# Side-chain swaps in a minibinder against a DOP1 N-terminal domain-containing protein

A tyrosine lies among leucines, a methionine and a phenylalanine on a mostly helical surface, with charged residues and a proline-bearing loop nearby. This is the site on the target, a DOP1 N-terminal domain-containing protein from Bilateria.

Target sequence: MTTITMEEYELMKDSKYRMYVAAVDKALKNFEYTSEWADLISALGKLNKVLLSYTKYPVIPRRIKISKRLAQCMHPALPSGVHLKALETYDIIFRCMGTNRLAYELFIYSSVKVLIAT

Starting minibinder, 74 residues: MSLKRVAEILYILAKAGGLFSLRTIKELYSKMVKKKDKFEEGIEWLEEAIKKEKNPEVKDVLKSFLEDAKRRAQ

Computed backbone of the complex, before any changes:
Amino acid sequence: MTTITMEEYELMKDSKYRMYVAAVDKALKNFEYTSEWADLISALGKLNKVLLSYTKYPVIPRRIKISKRLAQCMHPALPSGVHLKALETYDIIFRCMGTNRLAYELFIYSSVKVLIAT
Amino acid sequence: MSLKRVAEILYILAKAGGLFSLRTIKELYSKMVKKKDKFEEGIEWLEEAIKKEKNPEVKDVLKSFLEDAKRRAQ
Repeated sequence: MTTITMEEYELMKDSKYRMYVAAVDKALKNFEYTSEWADLISALGKLNKVLLSYTKYPVIPRRIKISKRLAQCMHPALPSGVHLKALETYDIIFRCMGTNRLAYELFIYSSVKVLIAT
Repeated sequence: MSLKRVAEILYILAKAGGLFSLRTIKELYSKMVKKKDKFEEGIEWLEEAIKKEKNPEVKDVLKSFLEDAKRRAQ
């Protein structure tokens, strides 16, 4: 068990963090209905708004799911507008995490290379 | 988004190693850097990051960013 797992356990006792988790879950559902790249920009915008509302929490809810959706949005075939919006999301996440936590968790953002490479 | 910030984010993604090919990262950089952005701070940051980076493939990506920024600054 890692420090992150215990840290998440303690954060789930915080009702405001549970609200953050619920808001992220709601924002992630918007990606299920994306049939065009404009839908991806909209979904990213809604996710960004949630992340910006909870910047005090360096532990990002649903990190693996978020990482997978960001990788989807960074697919080389997508327009640069989608890529720019996804970079905004990465920017927000990395600023919330800070440099120490980012070094710890960089592997989470590498776990999606199979989806990009294939 | 400023040149420095685009470079910072793409450098983090390059170090992650698994999210993107380094070729893709170079292509994304060229799409996202705007000519009207102030480049001097970004160039200084890139020169320092190149000095510190030990991985030759990632260092080459940073050198590519720097050369592109210098061409655009003319």

All structures and binding outcomes here are computational estimates, and none has been measured. Each round alters the parent sequence, meaning the best design so far.

1. What does G18T do in the loop after the binder's first helix? It is expected to reduce affinity. Binder Gly18 makes a backbone-to-backbone hydrogen bond with target Lys113, whereas threonine loses that bond and only grazes target Tyr109 and Ser110. Glycine may permit a loop shape that a branched side chain resists.

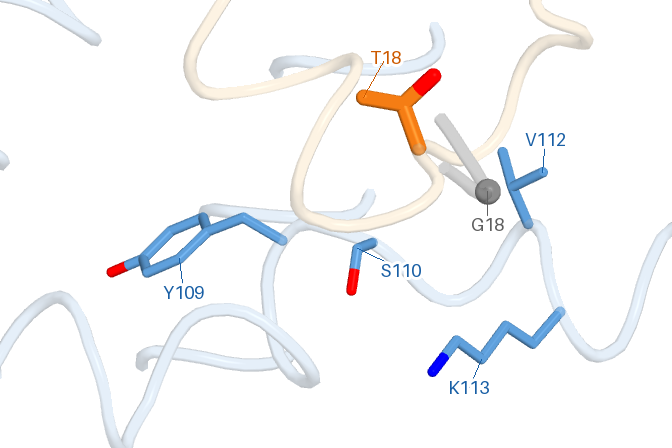
G18T near target Tyr109, Ser110 and Lys113, with the old side chain gray, the new one orange and target residues blue. Throughout, dashed lines are the polar contacts of just the one model drawn; the text follows the consensus of the predictions, so the two can differ.

2. How do R5Q and L13W fare together in the first helix? The pair is predicted to be very harmful. In the parent sequence, Arg5 forms a salt bridge with target Asp91, though it lies near the like charge of target Arg95, and Leu13 rests against target Tyr90. The variant cannot be placed reliably on the target. The lost charge, tryptophan's bulk or both could be responsible.

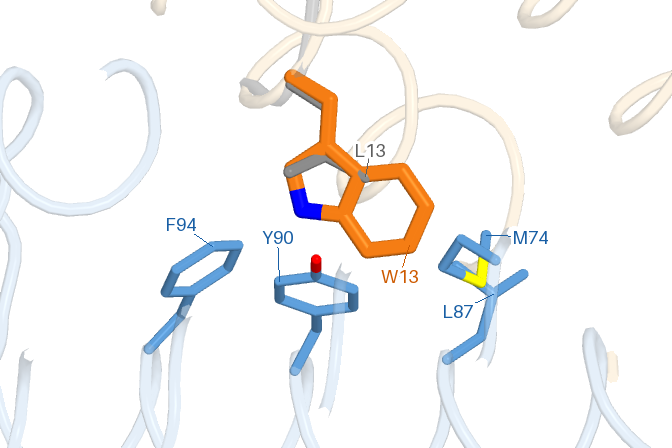
L13W laid onto the earlier design's pose, with target Met74, Leu87, Tyr90 and Phe94.

3. What follows from the loop swaps G18Q and F20I? Together they are expected to hurt. They replace the glycine that bonds to target Lys113 and the aromatic ring that lies against target Met74. No dependable binding arrangement emerges, so a stiffer loop and poorer packing remain only possible explanations.

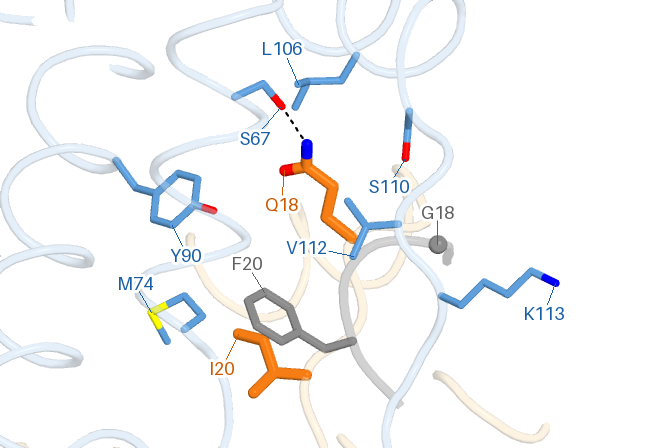
G18Q and F20I, with target residues including Met74, Ser110 and Lys113.

4. Does Y29F, in the second helix, make a difference? This swap is expected to enhance affinity, and it enters the parent sequence. Neither ring makes steady contact with the target, so the contacts do not explain the gain. Removing the hydroxyl might suit the binder's own fold.

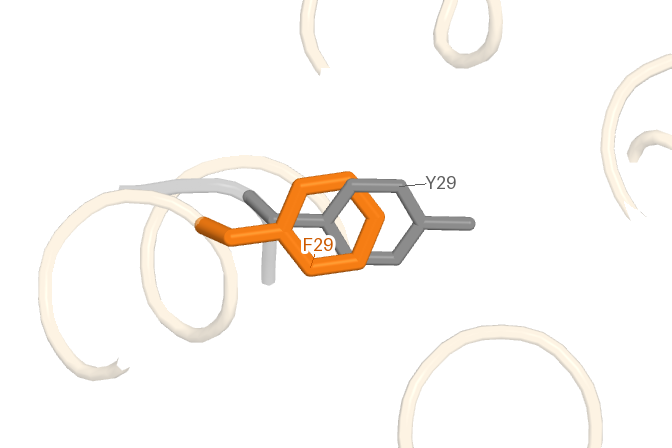
Y29F, with no target residue close enough to be drawn.

5. What happens when the loop takes G17L and F20W? The combination is predicted to be harmful. Binder position 17 has no lasting target contact before or after. Binder Phe20 touches target Ala71 and Met74, while tryptophan keeps only Met74. The larger ring may fit less well, or the loop may miss its glycine.

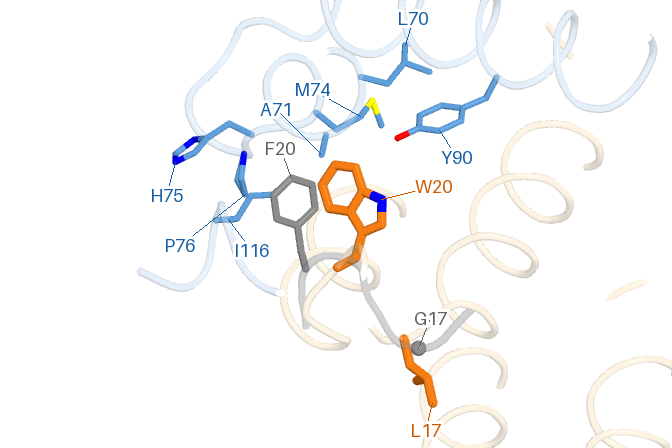
F20W and G17L, with target residues including Ala71, Met74 and Pro76.

6. How does the first helix respond to I9Y? The swap is expected to reduce affinity sharply. Binder Ile9 nestles against target Leu87, Tyr90 and Asp91, and with tyrosine there the binder finds no convincing placement. A long, rigid ring probably cannot fit the space that isoleucine fills.

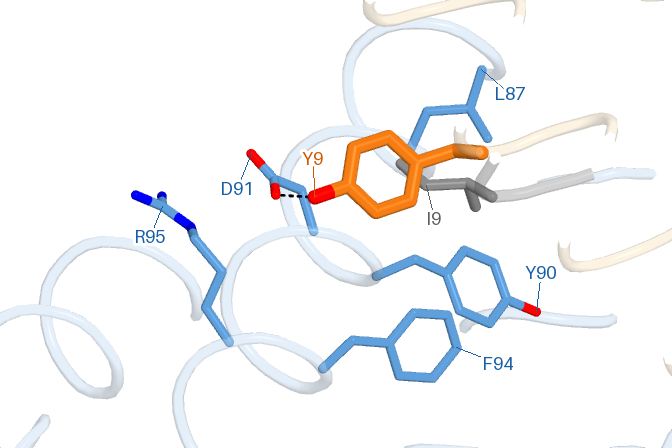
I9Y beside target Leu87, Tyr90, Asp91, Phe94 and Arg95.

7. What comes of pairing A16M with K35E? The pair is expected to help, and both swaps are carried forward. In the first helix, binder Ala16 reaches only target Leu106. Methionine keeps that contact, extends to target Tyr109 and makes a backbone-to-backbone hydrogen bond with target Ser110. In the second helix, Lys35 lies against target Ser80, while glutamate meets target Leu84. Added nonpolar packing is a plausible cause, but this round alone cannot divide the credit.

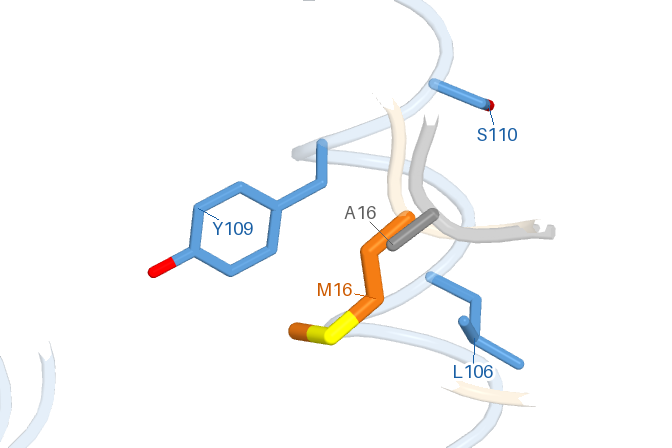
A16M beside target Leu106, Tyr109 and Ser110.

8. Where do M1N and L13I leave the design? They are expected to hurt badly. Binder Met1 lies across target Leu87, Glu88 and Asp91, and binder Leu13 meets target Tyr90. Asparagine is shorter and more polar than methionine, while isoleucine branches closer to the backbone than leucine. Either could disturb packing, but the variant's position on the target is too uncertain to tell.

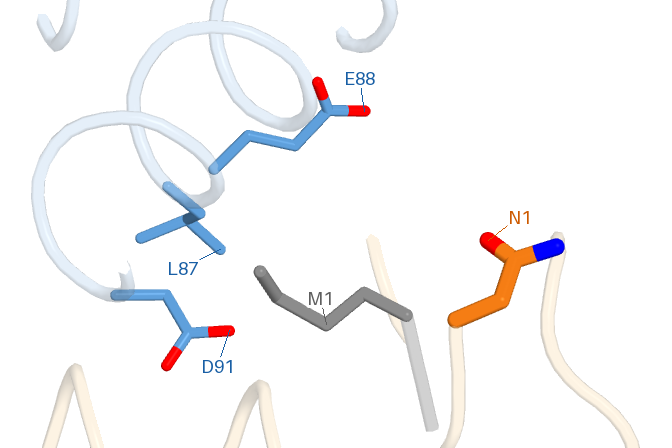
M1N laid onto the earlier design's pose, with target Leu87, Glu88 and Asp91.

9. What is the effect of M16A, with binder Glu35 left in place? It is predicted to be harmful. Alanine only brushes target Leu106 and Ser110, giving up the Tyr109 contact and the backbone hydrogen bond, and binder Ile12 loses touch with target Leu102. This reversal isolates position 16 and supports a contribution from methionine in round 7.

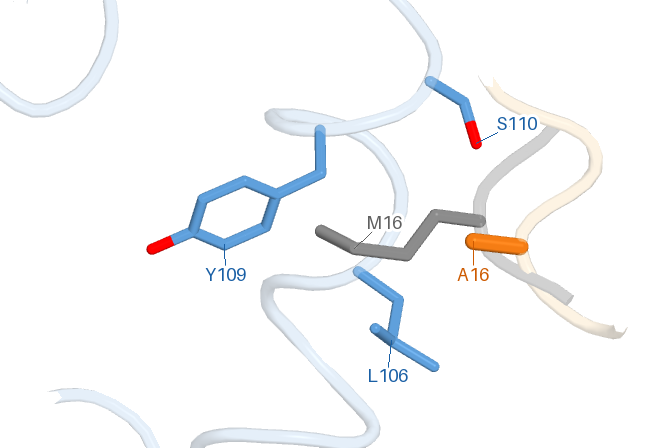
M16A beside target Leu106, Tyr109 and Ser110.

10. How do M16L and T24V compare with the parent sequence? These swaps are expected to reduce affinity. Leucine keeps target Leu106 but loses Tyr109 and the bond to Ser110. In the second helix, valine sits against target Pro76 as threonine does. Leucine's shorter reach is the more visible explanation, although a cost from valine cannot be excluded.

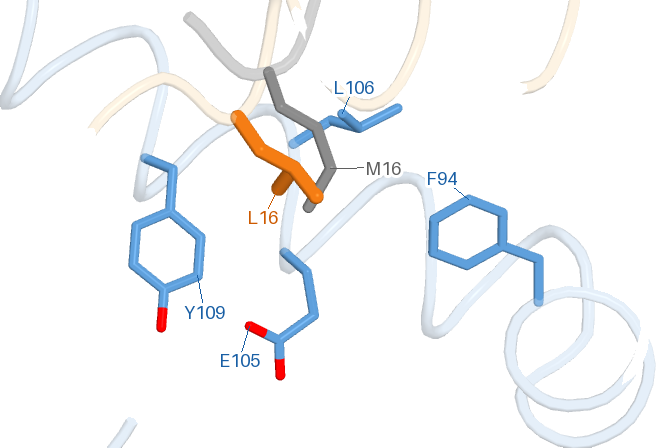
M16L with target Phe94, Glu105, Leu106 and Tyr109.

11. What does I9A do in the first helix? It is predicted to be very harmful. Alanine retains target Leu87 but no longer reaches Tyr90 or Asp91. Elsewhere, binder Arg5, Val6 and Thr24 lose their packing against target Asp91, Leu87 and Pro76, respectively, while binder Leu10, Leu13 and Lys31 pick up target Leu87, Phe94 and Ser80. The interface seems to shift around a gap. Together with round 6, this suggests that position 9 needs a medium-sized nonpolar side chain.

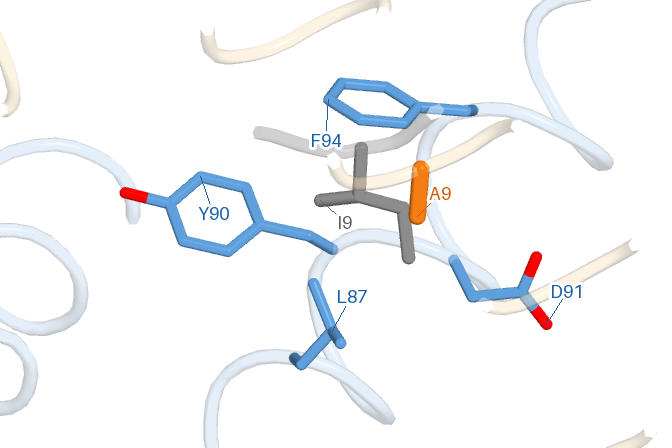
I9A beside target Leu87, Tyr90, Asp91 and Phe94.

12. How does M32I play out in the second helix? The swap is predicted to be helpful and joins the parent sequence. Binder Met32 touches target His83, Leu84 and Leu87, whereas isoleucine keeps only His83, and binder Glu35 moves from target Leu84 to Ser80. The reduced contact does not explain the gain, though a less flexible side chain may cost less to hold in place.

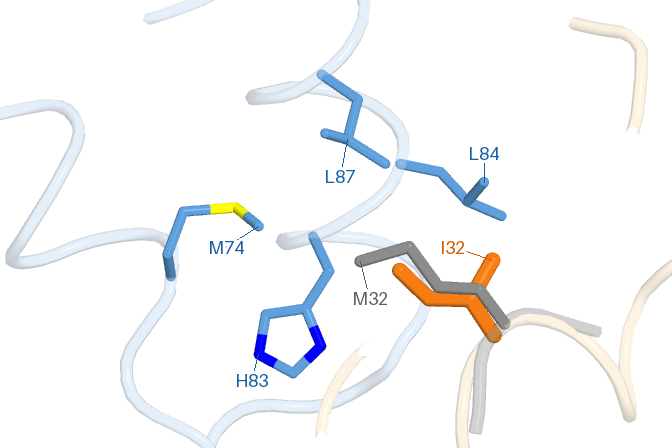
M32I with target Met74, His83, Leu84 and Leu87.

13. What about L13M on its own? It is expected to reduce affinity greatly. Both side chains rest on target Tyr90, so the contacts offer no clear reason. Leucine's particular shape may matter, which would also fit rounds 2 and 8, where it is replaced alongside another swap.

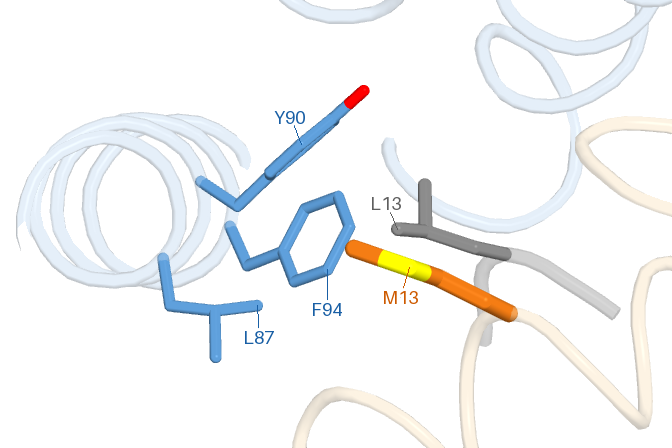
L13M beside target Leu87, Tyr90 and Phe94.

14. Does K31I, facing the target's loop, change the picture? It is predicted to be harmless but no real improvement, so the parent sequence keeps Lys31. Lysine hydrogen-bonds to the backbone of target Pro76 and Leu78. Isoleucine instead leans on Pro76, while binder Leu28, Ile32 and Glu35 gain contact with target Pro76, Leu87 and Leu84, respectively. The new packing may roughly offset the lost bonds.

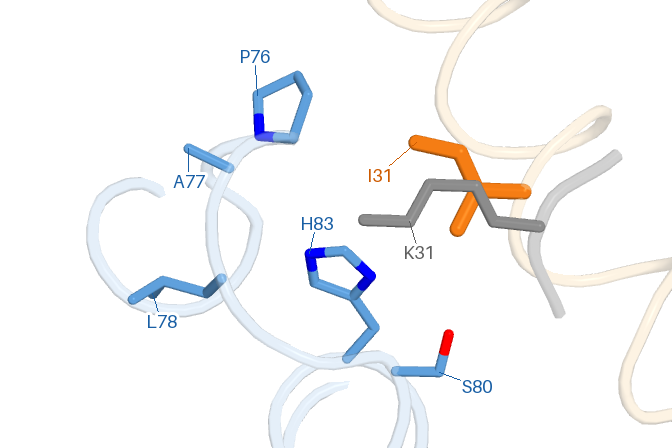
K31I with target Pro76, Ala77, Leu78, Ser80 and His83.

15. What results from combining G18A and E35Q? The two are expected to hurt. Binder Gly18 now only skims target Lys113, and alanine has no steady contact. Glutamine at position 35 touches target Ser80 as glutamate does, and binder Leu10 gains target Leu87. A preference for glycine would agree with rounds 1 and 3, but the lost negative charge could also matter.

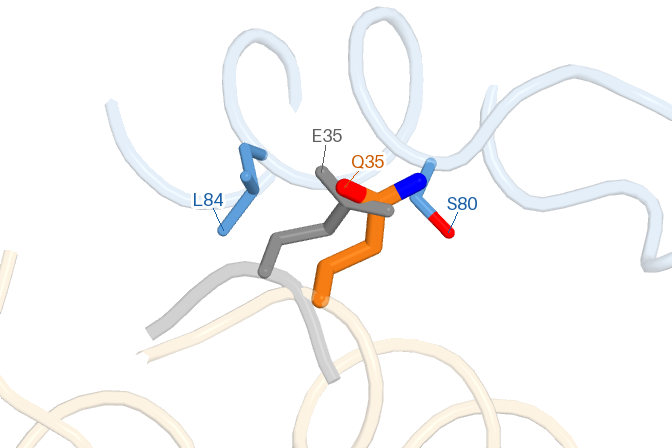
E35Q beside target Ser80 and Leu84.

16. How does the design fare with M16S and I32Q? This pair is predicted to be very harmful. Serine touches target Leu106 and gains a backbone hydrogen bond to Ser110, but loses Tyr109. Glutamine trades packing on target His83 for a bond to the backbone of Ser80. Binder Glu27 also leaves target Pro76, while binder Leu10 gains target Leu87. The polar bonds apparently fail to replace nonpolar packing, though neither swap can be blamed alone.

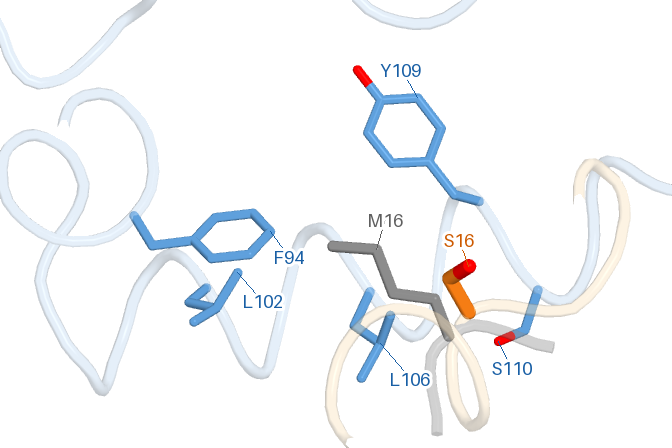
M16S with target Phe94, Leu102, Leu106, Tyr109 and Ser110.

The best design overall comes from round 12 and carries Y29F, A16M, K35E and M32I. Its interface is modelled with confidence, and its predicted binding is far better than that of the start.

Final sequence: MSLKRVAEILYILAKMGGLFSLRTIKELFSKIVKEKDKFEEGIEWLEEAIKKEKNPEVKDVLKSFLEDAKRRAQ

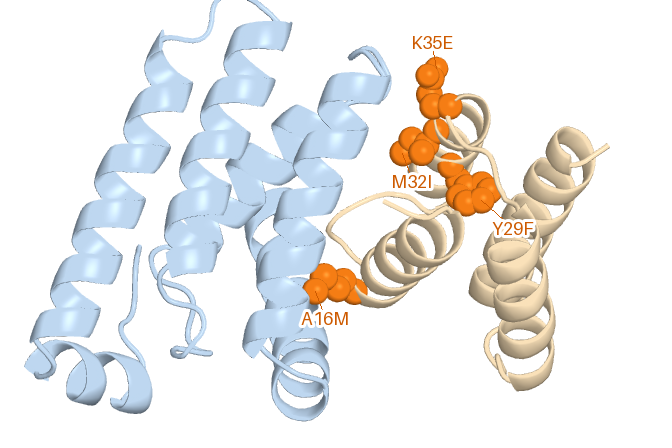
The whole final complex, with the target pale blue, the binder pale orange and side chains that differ from the start as orange spheres.

The predictions favor closely fitted nonpolar side chains along the binder's first helix: Ile9 against target Leu87, Tyr90 and Asp91, Leu13 against target Tyr90, and a long Met16 reaching target Leu106 and Tyr109. The best design also keeps Met1 and the Arg5 salt bridge to target Asp91, though neither is tested alone.

In the binder's loop, they favor glycine at 18 and, less certainly, Phe20 against target Ala71 and Met74. In the second helix, they favor Ile32 against target His83 and Phe29 without steady target contact. Position 31 accepts lysine or isoleucine, and the separate value of Glu35 is unresolved. The changes they count against are a tiny or bulky residue at 9, even a similar substitute for Leu13, a shorter side chain at 16, an added side chain at 18, and polar residues at 16 and 32 together.